# A nanobody against an SseB-like protein

The surface this nanobody covers is mostly loop. One target loop mixes arginines with a phenylalanine, another presents a pair of glutamates, and hydrophobic side chains from neighbouring strands, loops and a helix fill out the site. The target is a type III secretion system SseB-like protein from Micrococcales.

Here is the target: MEGTEIAADDAAFRSDSLASALEAQDTVAVALALRNDGVIVPLLDVEGPVQVRVFRRGDADKYMLLLFSSAATYVTMVPEESDHRVLKYDAATLLEFLQQNVGVLEAVWFDVAGPHAMQAAPEDVIAALELPRAE

And here is our starting nanobody: QVQLVESGGGLVQPGGSLRLSCAASGFTIGNFYNYWVRQAPGKGPEWLSHMSPKTGDTKYTDSVKGRFTISRDNAKNTLYLQMNSLKPDDTAVYYCVAINIDYDSYIYWGQGTQVTVSS

In silico complex, binder last:
């Protein structure tokens, strides 16, 4: 029985609310999806502790964080890879990661290879995640 | 030194055609995932087409399928986008993008070339 290992269509590896918010290109809806659901984070294909895959733009000294509404939208970016390792981050985990790394991040992208890409400043995502729940 | 340089943009009437080129230097473009991406003023980026490194397989978003064709000339280290049946909605800056996701993950972007479709 291998049902718990990896499934691209598993709810653990997608956020339908984030996908819908991105389709609408509605930044408030994106913020709500991140706060109330989560986001798919690509991982390095290495042995040892789980590590988030970040991307460098050419010779830039800062990185881009690529986040996905599903494992499928990550697969669409790099379809010929044999392994597409991901995790789903909830709001608290994403916030902690961003706060610890904001000094080395220049951009956050959601679903960069489509279908409905959106770019955000890391500081804006942090601010959205820090808003009180009674907003 | 790594560089992607797009060219071939310009002003064209609706229904017209353009061919964009993306010349790569400092790396072999055929070893990377290759993409064409466009961004219209005030809108998010739209990933139009890609070409995979190993198989050369292509994929297109619905808005351009049947009208645009991605191709690559490995001998010239150049990616192309043939754009036919252009519409005003195709007005945007067009970027060539190359992605490597091996041990080190890299994204290379060109500076873009403007395409304006207007009567």
């Amino acid at each position: 029985m291998e049902g718990t290992e990896i499934a691209a269509d598993d709810a653990a590896f997608r956020s339908d609310s984030l996908a819908s918010a991105l389709e609408a290109q509605d930044t408030v809806a994106v913020a709500l999806a991140l706060r109330n659901d989560g986001v798919i984070v690509p991982l390095l294909d290495v042995e040892g502790p789980v590590q988030v895959r970040v991307f460098r733009r050419g010779d830039a000294d800062k990185y881009m964080l690529l986040l996905f509404s599903s494992a499928a939208t990550y697969v669409t970016m790099v379809p010929e890879e044999s392994d597409h390792r991901v995790l789903k981050y909830d709001a608290a985990t994403l916030l902690e990661f961003l706060q610890q790394n904001v000094g080395v991040l220049e951009a956050v992208w959601f679903d960069v290879a489509g279908p409905h890409a959106m770019q955000a400043a890391p500081e804006d995502v942090i601010a959205a995640l820090e808003l009180p729940r009674a907003e | 030194q790594v560089q992607l340089v797009e060219s071939g943009g310009g002003l064209v009437q609706p229904g017209g055609s353009l061919r964009l080129s993306c010349a790569a230097s400092g790396f072999t473009i055929g070893n990377f995932y290759n993409y064409w991406v466009r961004q219209a003023p005030g809108k998010g980026p739209e990933w139009l087409s890609h070409m995979s490194p190993k198989t050369g397989d292509t994929k297109y978003t619905d808005s351009v399928k049947g009208r645009f064709t991605i191709s690559r000339d490995n001998a010239k280290n150049t990616l192309y986008l043939q754009m036919n049946s252009l519409k005003p909605d195709d007005t945007a800056v067009y970027y060539c993008v190359a992605i490597n996701i091996d041990y080190d993950s890299y994204i290379y972007w060109g500076q873009g070339t403007q395409v304006t479709v207007s009567s």

Numbering runs sequentially along each chain, without an antibody scheme. Every structure and binding outcome here is computed, and none is measured. We compare each candidate with the baseline, the best design up to that point.

## Where the binder meets the two loops

We begin in CDR3, where Ile101→Ala with Tyr106→Leu is predicted to disfavor binding. In the baseline, Ile101 nestles among the target's Arg53, Phe55, Val78 and Glu81, while Tyr106 lies against its Arg56. The candidate yields no reliable pose. Both side chains shrink, so lost packing is plausible, but we cannot apportion the blame.

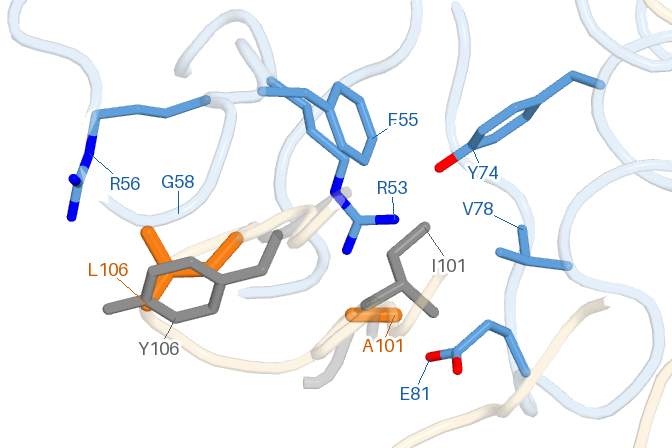
Ile101→Ala and Tyr106→Leu near target Arg53, Phe55, Arg56 and Val78, with old side chains gray, new ones orange and target residues blue. Here and below, any dashes link polar atoms that lie close in one sampled model; the text follows the consensus of the predictions, so the two can differ.

Next to the baseline, the variant with Thr55→Tyr in CDR2 and Tyr108→Lys in CDR3 is predicted to bind far worse. Thr55 hydrogen-bonds to target Glu80 through both backbone and side chain, and Tyr108 rests on target Gly58. No convincing complex emerges. A bulky ring may not fit beside the glutamate, or lysine may be unwelcome near an arginine-rich loop.

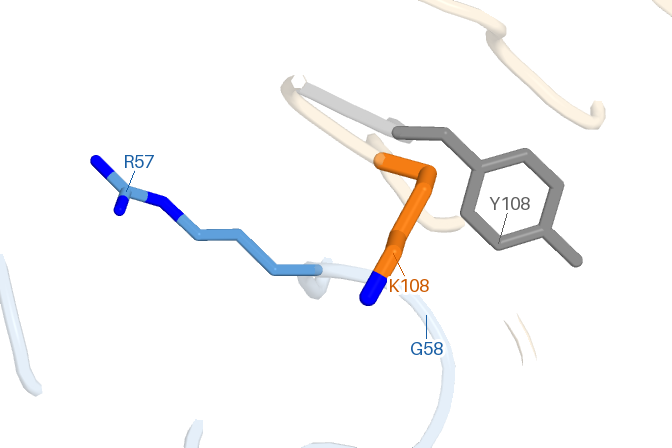
Tyr108→Lys beside target Arg57 and Gly58.

## CDR1 and the hydrophobic patch

If Tyr35→Asp is engineered into CDR1, we expect the target to find this binder a much looser partner. The tyrosine hydrogen-bonds to the backbone of target Met77, in a helix. Aspartate is probably too short for that and brings charge into greasy surroundings, which may be why its binding position stays unresolved.

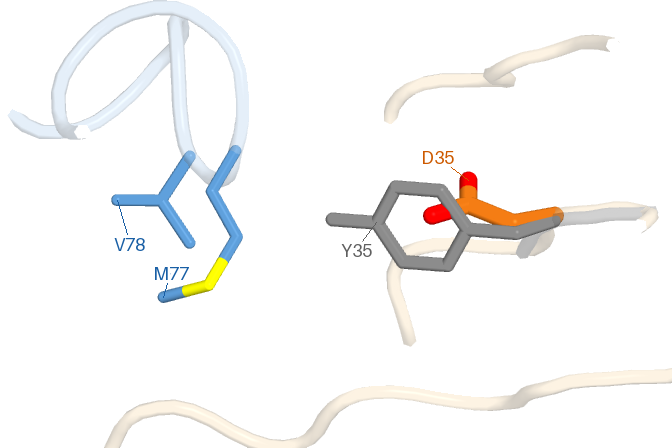
Tyr35→Asp laid onto the baseline pose, with target Met77 and Val78.

The Tyr33→Phe variant, also in CDR1, is predicted to bind less strongly. Tyr33 lies along the target from Val78 to Glu81, hydrogen-bonding to the backbone of Glu80 and Glu81 and to the Glu81 side chain. Phenylalanine removes only the hydroxyl, yet the pose becomes uncertain, suggesting that those polar contacts matter.

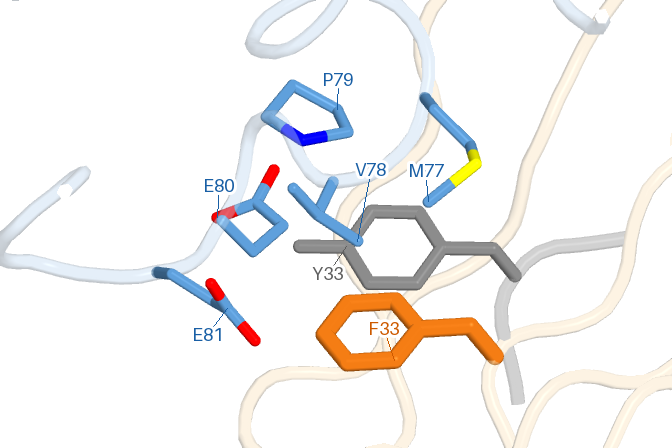
Tyr33→Phe against the target stretch from Met77 to Glu81.

With Ile107→Lys in CDR3, predicted affinity sinks far below the baseline. Ile107 touches the target's Phe55 and Met64, and its backbone pairs with Arg56 and Gly58. We get no trustworthy placement with lysine, presumably because burying a charge in this hydrophobic patch is costly.

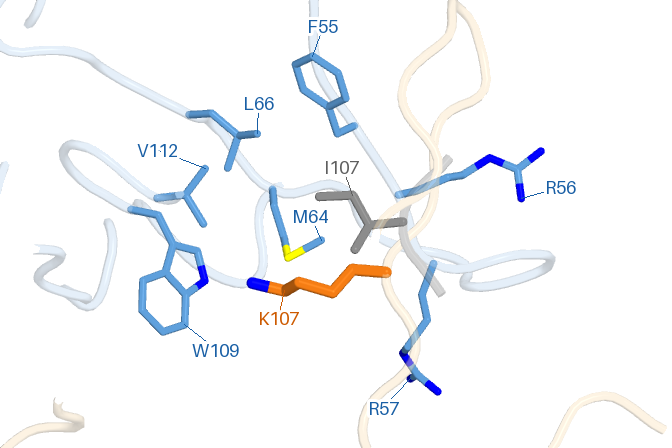
Ile107→Lys among target Phe55, Arg56, Met64 and Leu66.

Back in CDR1, Tyr33→Asn disfavors binding in the prediction. Asparagine can form hydrogen bonds, but it probably lacks the reach and broad face that tyrosine offers the target's glutamate loop. The binder finds no dependable pose.

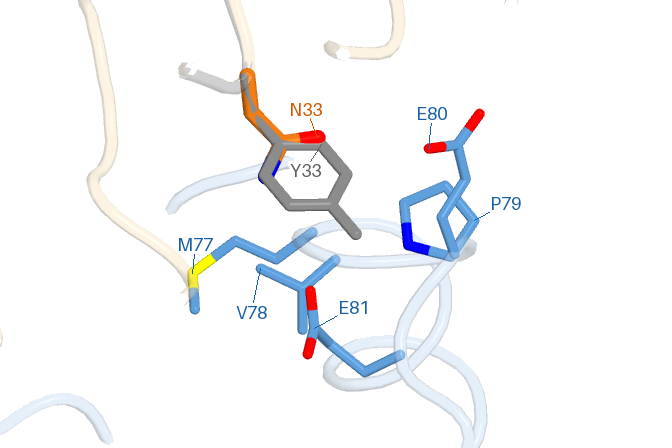
Tyr33→Asn overlaid on the baseline pose, near target Pro79, Glu80 and Glu81.

Compared with the baseline, Tyr33→Thr with CDR3's Ser105→Asp is expected to bind worse. Ser105 hydrogen-bonds to target Arg53, touches Phe55 and pairs its backbone with Arg56. Aspartate might seem suited to those arginines, but the complex is poorly defined, and losing Tyr33 could alone account for the result.

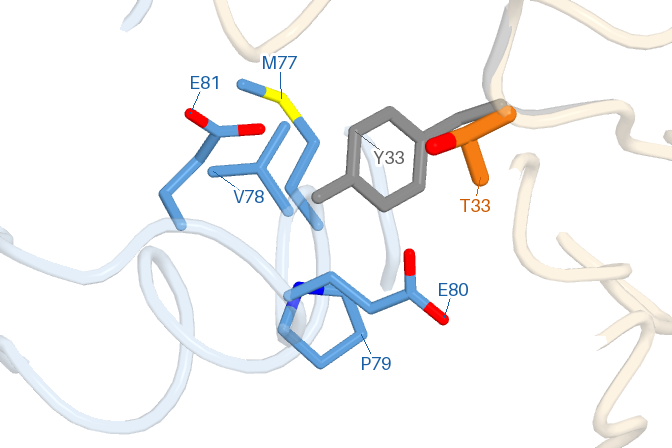
Tyr33→Thr placed on the baseline pose, alongside target Val78 to Glu81.

## Around Glu80 and Phe55 of the target

Put Ser52→Leu and Lys54→His into CDR2, and the target is predicted to find a looser partner. Both original residues touch its Glu80, and Lys54 adds a backbone hydrogen bond. No clear pose comes out. Leucine may crowd the glutamate, while histidine gives up most of the nearby positive charge.

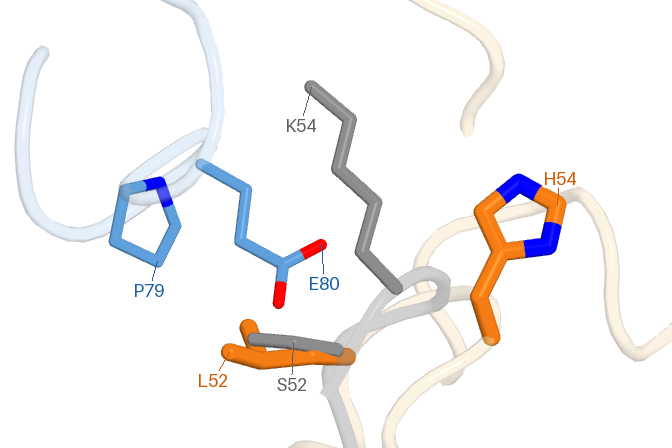
Ser52→Leu and Lys54→His next to target Pro79 and Glu80.

The Ile107→Leu variant is predicted to bind more strongly. Leucine keeps the target's Phe55 and Met64, reaches Leu66 as well, and retains the backbone pairing with Arg56, though not with Gly58. The binder's Ser105 also settles against target Arg53. This added packing may explain the gain, and the candidate becomes our baseline.

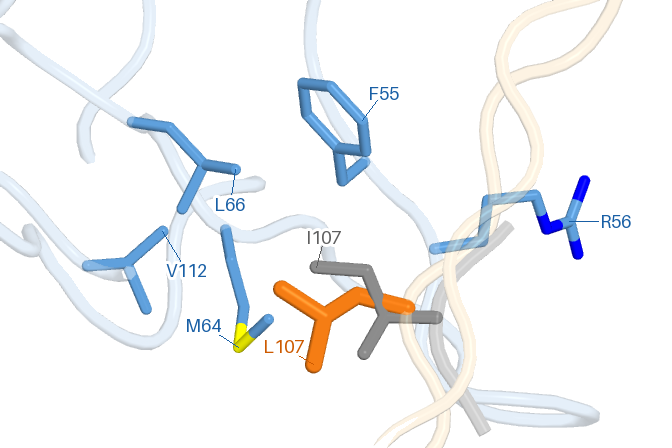
Ile107→Leu with target Phe55, Arg56, Met64 and Leu66.

With His50→Thr in CDR2 and Ile101→Val in CDR3, computed affinity rises above that baseline. His50 only grazes target Thr76 and Pro79, and threonine makes no lasting contact. Valine keeps isoleucine's four packing partners but drops a backbone hydrogen bond to target Arg53. These contacts do not explain the improvement. We carry both substitutions forward.

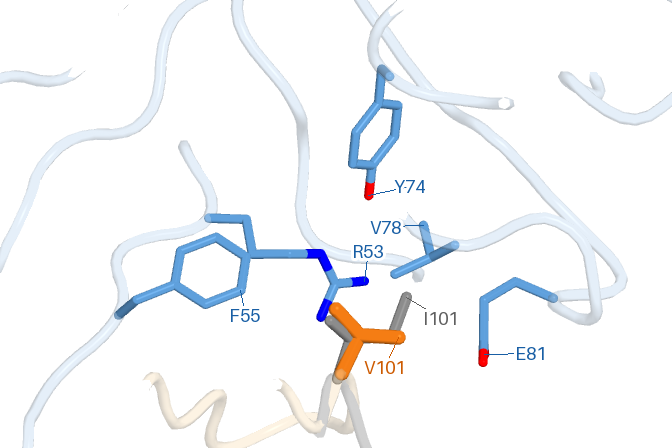
Ile101→Val surrounded by target Arg53, Phe55, Val78 and Glu81.

Ser52→Glu with Pro53→Tyr in CDR2 is predicted to disfavor binding strongly. Ser52 sits against target Glu80, which Pro53 just brushes, and the candidate cannot be placed with confidence. The two glutamates may repel each other, and replacing proline may reshape the binder's loop.

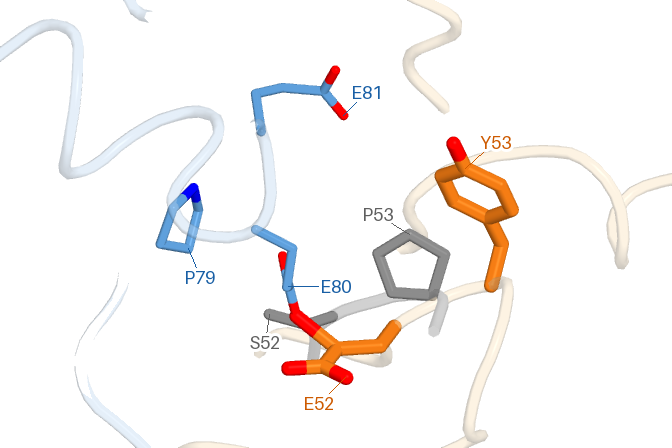
Ser52→Glu and Pro53→Tyr facing target Pro79, Glu80 and Glu81.

## CDR3 along the arginine loop

Next to the baseline, the Asp102→Gly variant is modelled to bind better. Either residue hydrogen-bonds to target Arg53 through its backbone, so the aspartate side chain appears dispensable. Glycine may let CDR3 adopt an easier conformation, though the unchanged contact cannot tell us. Gly102 joins the baseline.

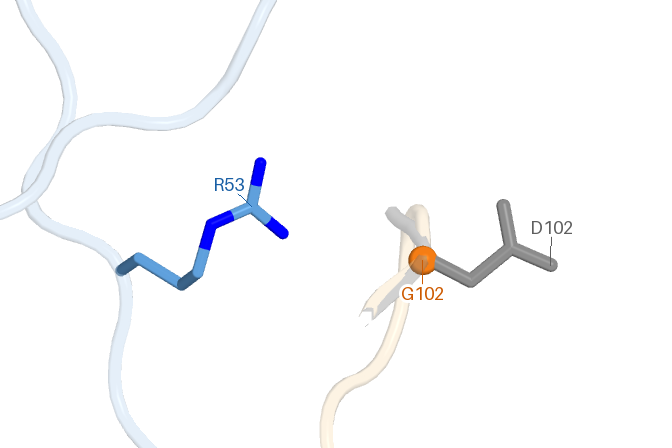
Asp102→Gly beside target Arg53.

If we introduce Thr55→Ser and Leu107→Pro, the target should, by prediction, find a far looser partner. Serine keeps a hydroxyl for target Glu80 but loses a methyl group. Proline has no amide hydrogen and could disrupt the backbone pairing with target Arg56. That makes it the likelier culprit, but with both changed and no credible pose, we cannot be sure.

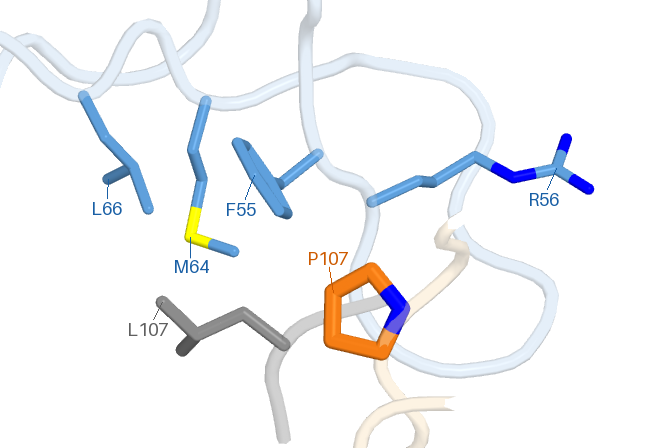
Leu107→Pro near target Phe55, Arg56, Met64 and Leu66.

The variant combining Asp104→Glu and Leu107→Ile is predicted to bind more strongly. Neither acid at 104 holds a steady contact, and isoleucine gives up target Leu66 while keeping Phe55, Met64 and Arg56. Elsewhere, the binder's Tyr35 gains target Ala113 and its Trp47 gains Val112, while Tyr108 leaves Arg57. The pair enters the baseline, but since leucine was favored earlier, we cannot call isoleucine better in itself.

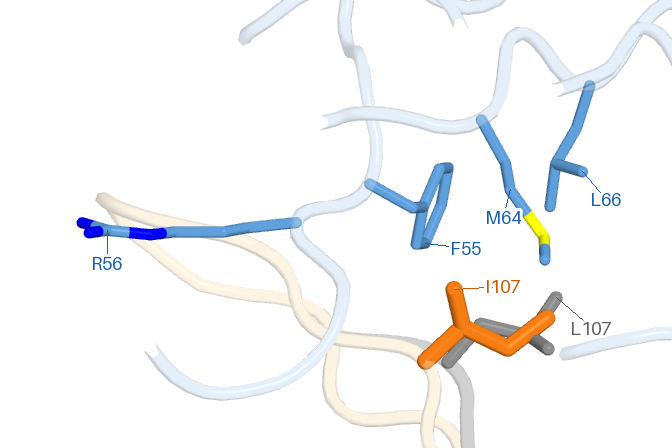
Leu107→Ile against target Phe55, Arg56, Met64 and Leu66.

The Tyr103→Met variant's predicted affinity stays about level with the baseline. Both side chains merely skim target Leu44, so this position probably contributes little. We keep the tyrosine.

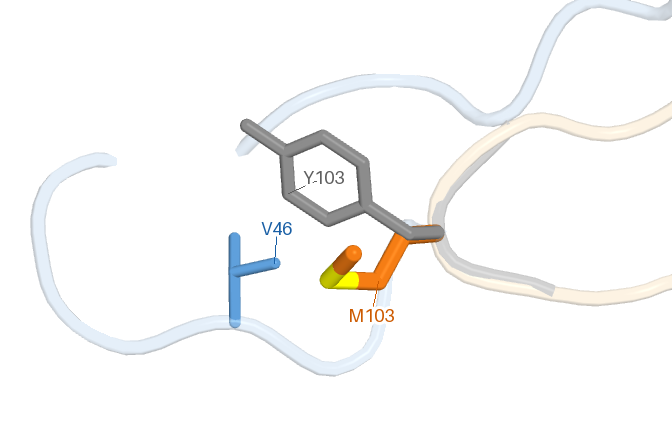
Tyr103→Met with target Val46.

## The interface as a whole

Our best design carries His50→Thr, Ile101→Val, Asp102→Gly and Asp104→Glu, with isoleucine restored at 107. It is predicted to bind far better than the starting nanobody, through a confidently modelled interface.

Here is its sequence: QVQLVESGGGLVQPGGSLRLSCAASGFTIGNFYNYWVRQAPGKGPEWLSTMSPKTGDTKYTDSVKGRFTISRDNAKNTLYLQMNSLKPDDTAVYYCVAINVGYESYIYWGQGTQVTVSS

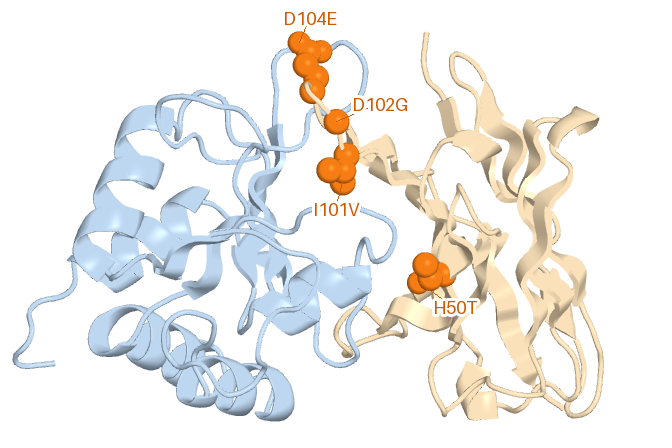
The final complex, with the target pale blue, the binder pale orange and side chains that differ from the start as orange spheres.

So what does this target want? Along its glutamate loop and adjoining helix, the predictions favor binder tyrosines at 33 and 35, supplying both packing and hydrogen bonds. Around its Glu80, they favor keeping Ser52, Lys54 and Thr55, although these were only changed in pairs.

Around the target's Phe55, they favor branched hydrophobic side chains: valine or isoleucine at binder position 101, and isoleucine or leucine at 107. The CDR3 backbone should stay free to hydrogen-bond with target Arg53 and Arg56. Glycine suits 102, and 103 tolerates methionine. The framework's Pro45 and Trp47, never varied here, cover the patch around target Trp109.

The predictions argue against charge at binder positions 35 and 107, and against losing the hydroxyl at 33. Less certainly, they also discourage proline at 107 and bulky or acidic side chains facing the target's Glu80.